Biochemist: The target is a transcriptional regulator: MSIKPGSIVEMLELGPEPIDPKLALYYAPGTQHRVIGYDPVTWEVELINPDNGSEDPGDGVTFFPGEYKLIVE

The starting binder is a nanobody: EVQLVESGGGLVQPGGSLTLSCAASGSSISLYRMAWYRQAPGKKRELVAGITRDGTAVYMDSVKGRFTISRDNAKNSVYLQMNSLRAEDTAVYYCTAGTRYRSWFTGKGYWGQGTLVTVSS

Structural biologist: All structures and changes in binding here are computed predictions, not laboratory measurements.

Biochemist: Numbering each chain sequentially, what does arginine in place of the binder's Thr52 do?

Structural biologist: Thr52, in CDR2, has no consistent contact with the target. Predicted affinity is essentially unchanged, so the parent sequence stays. The arginine reaches target Phe64, but binder Arg100 loses that contact, perhaps cancelling any gain.

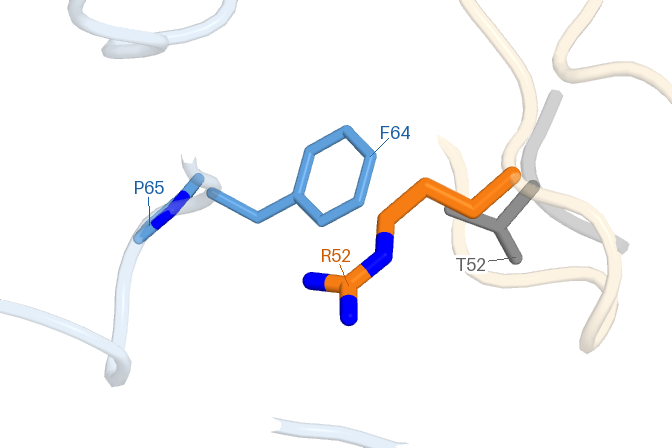
Arginine (orange) replaces Thr52 (gray) near target Phe64 and Pro65 (blue). In every panel, a dashed line is a polar contact in that particular model; the discussion ignores those that don't recur across predictions.

Biochemist: What about that arginine together with isoleucine for Arg53 and tryptophan for Thr106?

Structural biologist: Arg53 lies against target Pro18, and Thr106, in CDR3, against Pro57 and Gly58. Predicted affinity rises, and this variant becomes the parent sequence. Arg52 meets target Phe64, Ile53 meets Glu17, and Trp106 extends to Gly37 and hydrogen-bonds to Glu46. The broad ring may contribute, though this variant cannot separate the replacements.

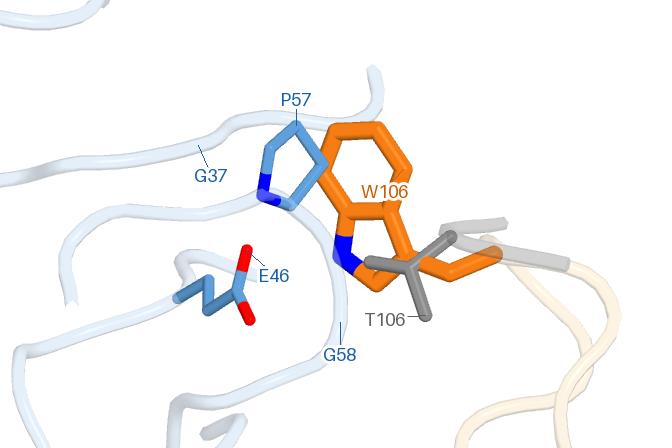
Tryptophan replaces Thr106 beside target Gly37, Glu46, Pro57 and Gly58.

Biochemist: And asparagine in place of Ser103?

Structural biologist: This CDR3 serine hydrogen-bonds to target Glu44. The modelled interface is about as good as before, and serine stays. Asparagine rests against target Thr62 instead, apparently an even trade.

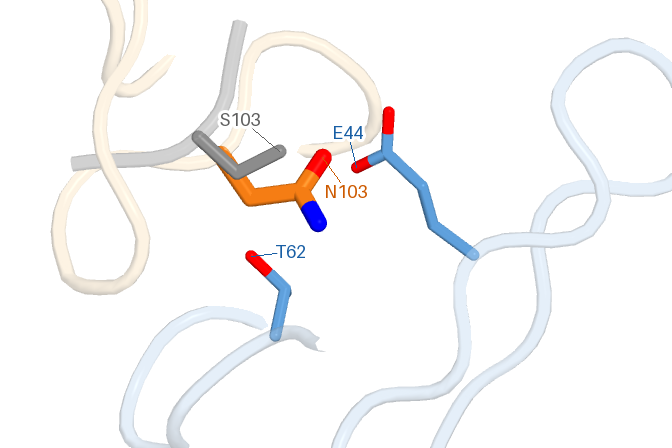
Asparagine replaces Ser103 near target Glu44 and Thr62.

Biochemist: What happens with histidine in place of Arg100?

Structural biologist: Arg100, in CDR3, hydrogen-bonds to the target backbone at Glu17 and Pro18, touches Ile19, Val61 and Phe63, and forms a salt bridge with Glu67. Predicted affinity falls sharply, and no reliable binding orientation emerges. Histidine, shorter and mostly neutral, probably cannot sustain that network.

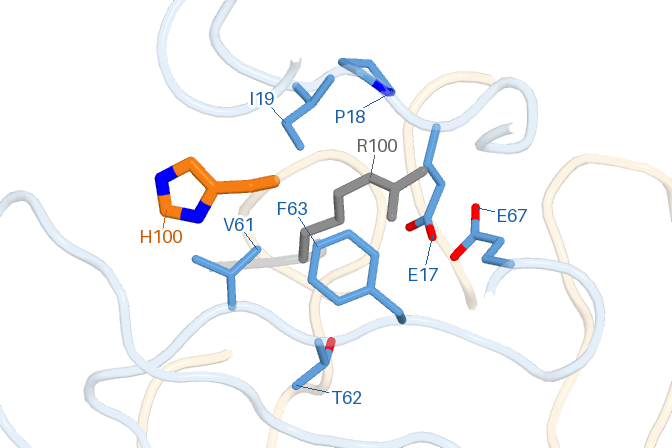
Histidine replaces Arg100, overlaid on the parent's pose near target Glu17, Pro18 and Glu67.

Biochemist: How about threonine for Arg52, asparagine for Tyr59 and phenylalanine for Tyr101?

Structural biologist: Arg52 touches target Phe64, and Tyr59, also in CDR2, grazes Val41. Tyr101, in CDR3, sits against target Leu23 and Val61 and hydrogen-bonds to the Asp20 backbone. The combination is expected to hurt. Phenylalanine lacks the hydroxyl for that bond, but the complex is too uncertain to locate the cause.

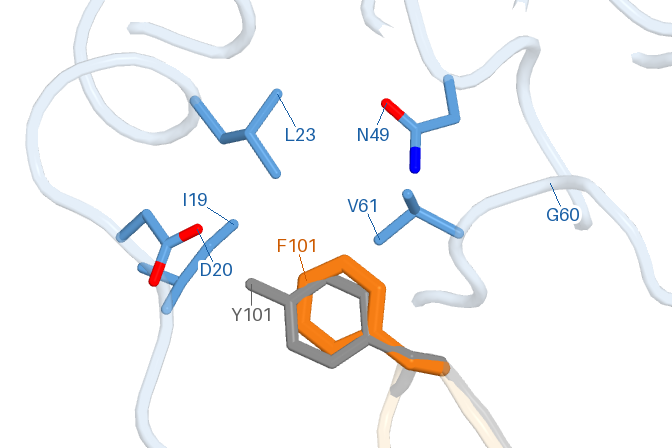
Phenylalanine replaces Tyr101 near target Asp20, Leu23 and Val61.

Biochemist: And glycine in place of Arg100?

Structural biologist: That arginine links the target's Glu17 loop with Thr62 and Glu67. Predicted affinity is far lower, with no dependable placement of the binder. As with histidine, lost reach and charge are the likely reason.

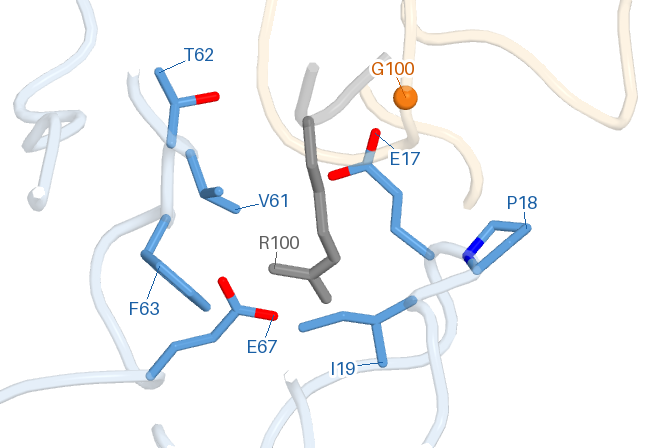
Glycine replaces Arg100, overlaid on the parent's pose near target Glu17, Thr62 and Glu67.

Biochemist: Suppose histidine for Arg100 comes with tyrosine for Phe105 and isoleucine for Trp106?

Structural biologist: Beyond Arg100's network, Phe105 touches target Asp39 and Glu44, while Trp106 covers Gly37, Glu46, Pro57 and Gly58. These replacements are predicted to destabilize the complex severely, leaving its geometry unresolved. Histidine alone does similar damage, so the other two cannot be judged.

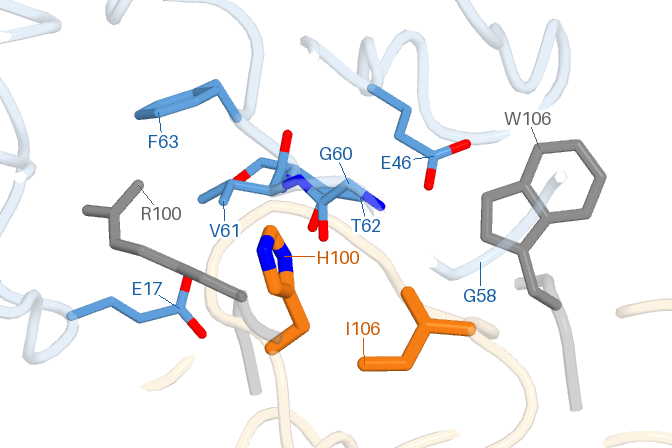
Histidine and isoleucine replace Arg100 and Trp106, overlaid on the parent's pose near target Glu17, Glu46 and Thr62.

Biochemist: What does alanine in place of Phe105 do?

Structural biologist: The CDR3 ring lies against target Asp39 and Glu44. The modelled interface improves, and alanine joins the parent sequence. It still touches Asp39, while binder Trp106 gains target Tyr38 but loses its hydrogen bond to Glu46. Binder Arg100 adds a bond to the target's Thr62 backbone. A bulky nonpolar ring may suit this acidic patch poorly, or crowd the tryptophan.

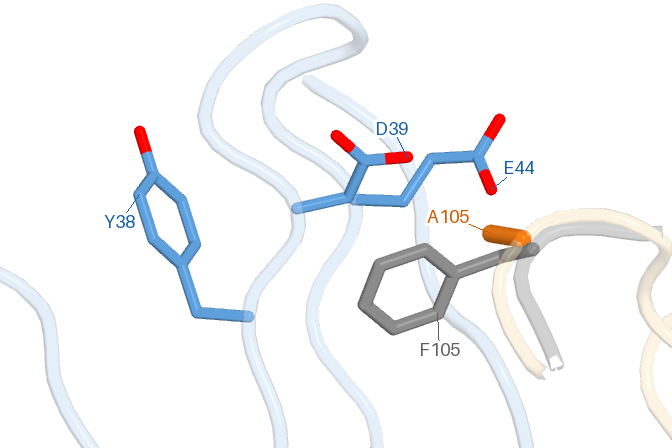
Alanine replaces Phe105 near target Tyr38, Asp39 and Glu44.

Biochemist: And arginine in place of Trp106?

Structural biologist: Trp106 now covers target Gly37 through Asp39, Glu46 and Gly58, and hydrogen-bonds to Thr62. Predicted affinity falls. Arginine touches only target Pro57 and Gly58 and forms no salt bridge, suggesting that shape matters more than charge here.

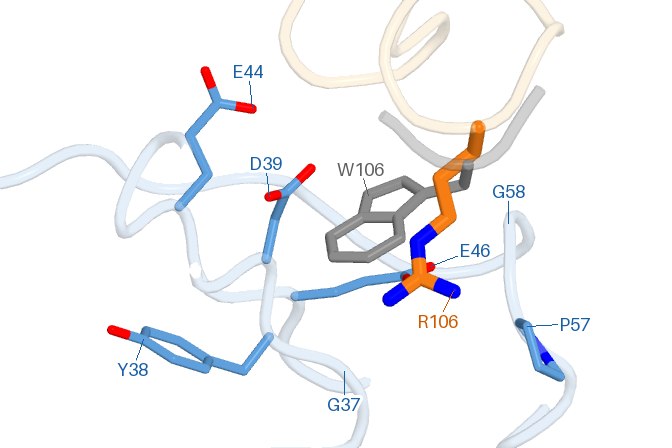
Arginine replaces Trp106 near target Tyr38, Glu46, Pro57 and Gly58.

Biochemist: What about threonine in place of Trp106?

Structural biologist: This restores the starting residue where the ring meets the target strands carrying Tyr38 and Glu46. Predicted affinity is lower. Threonine reaches only target Pro57 and Gly58. This isolates a benefit of tryptophan, probably its coverage of those strands.

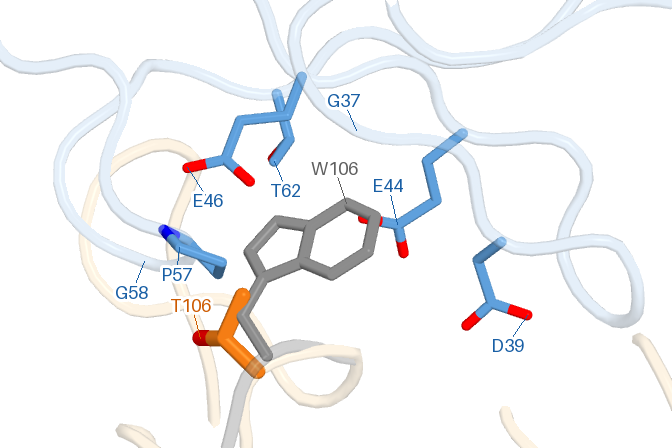
Threonine replaces Trp106 near target Gly37, Glu46, Pro57 and Gly58.

Biochemist: How does leucine in place of Arg33 fare?

Structural biologist: Arg33, in CDR1, forms a salt bridge with target Glu44 and leans on Phe64. The modelled interface deteriorates greatly. Leucine keeps Phe64 and touches target Glu17, but nonpolar contact seems a poor substitute for the charge pair.

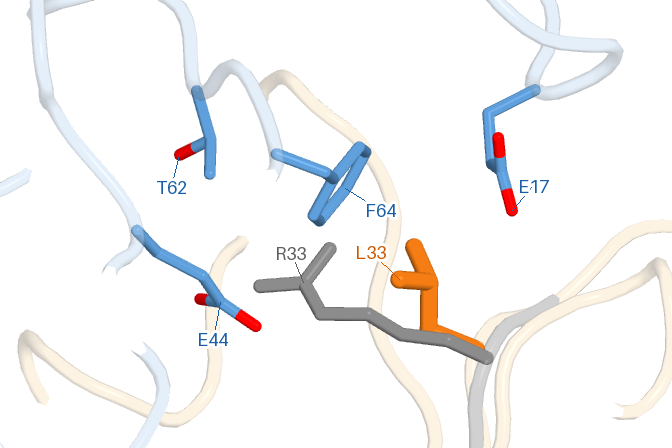
Leucine replaces Arg33 near target Glu17, Glu44 and Phe64.

Biochemist: And proline in place of Trp104?

Structural biologist: This CDR3 tryptophan rests on target Thr42. Predicted affinity is much higher, and proline enters the parent sequence. It makes no persistent target contact, but binder Arg52 gains a salt bridge with target Glu67, and Trp106 reaches target Val45. Proline restricts the backbone, so it may hold the loop in a shape that seats other residues better.

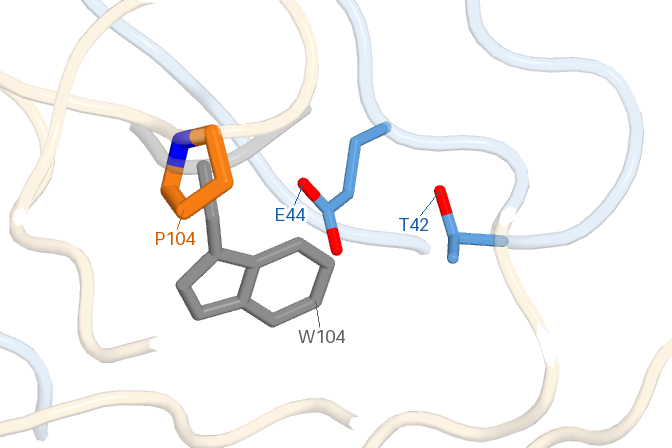
Proline replaces Trp104 near target Thr42 and Glu44.

Biochemist: What about methionine for Arg52, phenylalanine for Tyr101 and serine for Lys108?

Structural biologist: Arg52 now pairs with target Glu17 and Glu67, Tyr101 bonds to the Asp20 backbone, and Lys108, in CDR3, pairs with target Asp59. Together the replacements are expected to hurt badly. Methionine retains target Phe64, phenylalanine retains Leu23 and Val61, and serine only brushes Gly58. The missing polar bonds probably explain the decline, though their individual shares are unknown.

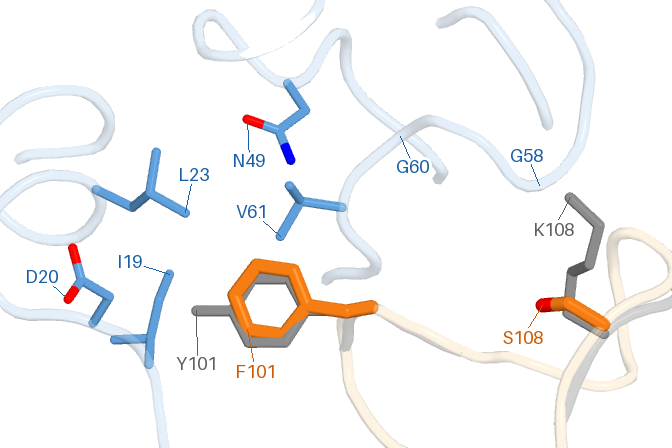
Phenylalanine and serine replace Tyr101 and Lys108 near target Asp20, Leu23, Gly58 and Val61.

Biochemist: And leucine for Arg33, tyrosine for Arg52 and arginine for Ile53?

Structural biologist: The existing arginines engage target Glu44, Glu17 and Glu67, and Ile53 touches Pro16 and Glu17. Predicted affinity falls steeply. Leucine and tyrosine both contact target Phe64, and Arg53 pairs with Glu17, which apparently cannot repay the lost salt bridges. Leucine alone is already very costly in an earlier variant.

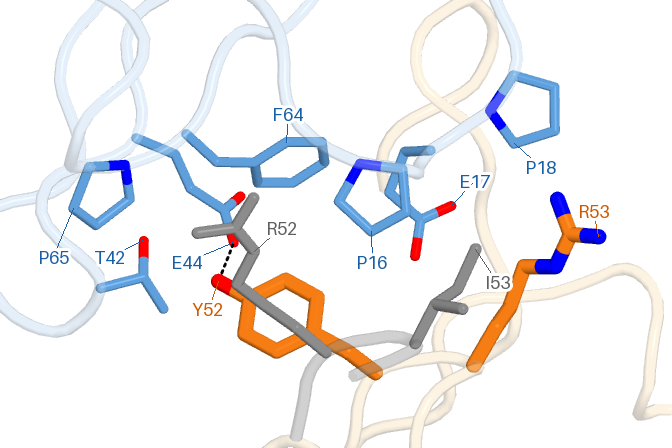
Tyrosine and arginine replace Arg52 and Ile53 near target Pro16, Glu17, Pro18 and Phe64.

Biochemist: What does phenylalanine in place of Trp106 do?

Structural biologist: Trp106 spans target Gly37 through Asp39 and Glu44 through Glu46, and bonds to Thr62. The replacement is predicted to destabilize the complex. Phenylalanine keeps much of the packing and adds a backbone bond to target Gly58, but loses Asp39, Glu44 and the Thr62 bond. Tryptophan's size and ring NH may both matter.

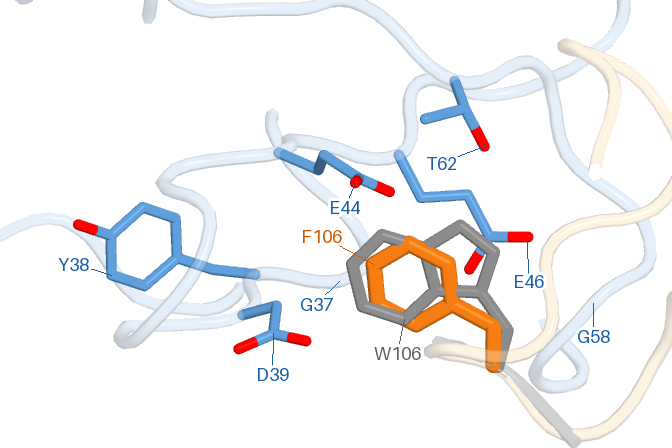
Phenylalanine replaces Trp106 near target Tyr38, Glu46, Gly58 and Thr62.

Biochemist: How about threonine for Arg52, tryptophan for Pro104 and threonine for Trp106?

Structural biologist: Arg52 bridges target Glu17 and Glu67, Pro104 has no regular partner, and Trp106 covers the target's strands. Predicted affinity is far lower. Thr52 just skims target Glu17, Trp104 returns to Thr42, and Thr106 reaches only Pro57 and Gly58. That fits the single replacements at 104 and 106, but leaves Arg52's contribution unsettled.

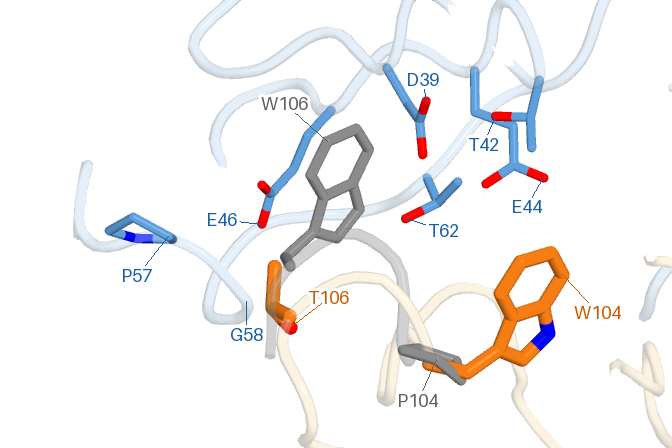
Tryptophan and threonine replace Pro104 and Trp106 near target Thr42, Glu46, Pro57 and Gly58.

Biochemist: Which design is best overall?

Structural biologist: The one carrying Arg52, Ile53, Pro104, Ala105 and Trp106, with predicted affinity far above the start and a confidently modelled interface: EVQLVESGGGLVQPGGSLTLSCAASGSSISLYRMAWYRQAPGKKRELVAGIRIDGTAVYMDSVKGRFTISRDNAKNSVYLQMNSLRAEDTAVYYCTAGTRYRSPAWGKGYWGQGTLVTVSS

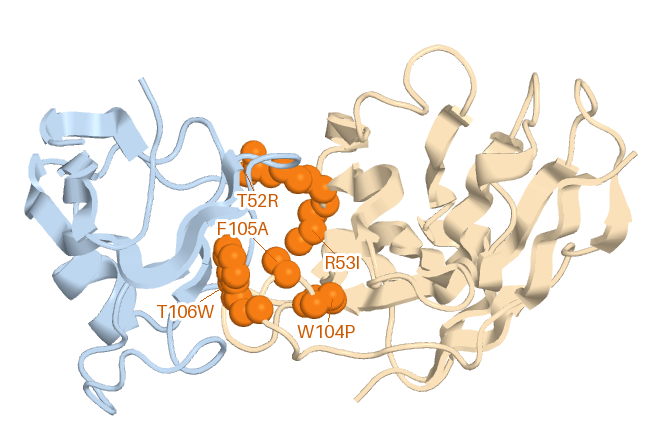
The final complex shows the target in pale blue, the binder in pale orange and the changed side chains as orange spheres.

Biochemist: So what does this target want from a binder?

Structural biologist: The predictions favor long, positive side chains facing its acidic residues, above all Arg100 at target Glu17 and Glu67 and Arg33 at Glu44. Binder Arg52 and Lys108 add salt bridges, and Tyr101 a hydrogen bond, though no variant isolates a benefit from them.

In CDR3, the predictions also favor tryptophan at 106 to cover the target's strands, preceded by proline at 104 and a small alanine at 105. They argue against bulky aromatics at 104 and 105, against arginine, threonine or even phenylalanine at 106, and especially against shorter, uncharged residues at 33 or 100.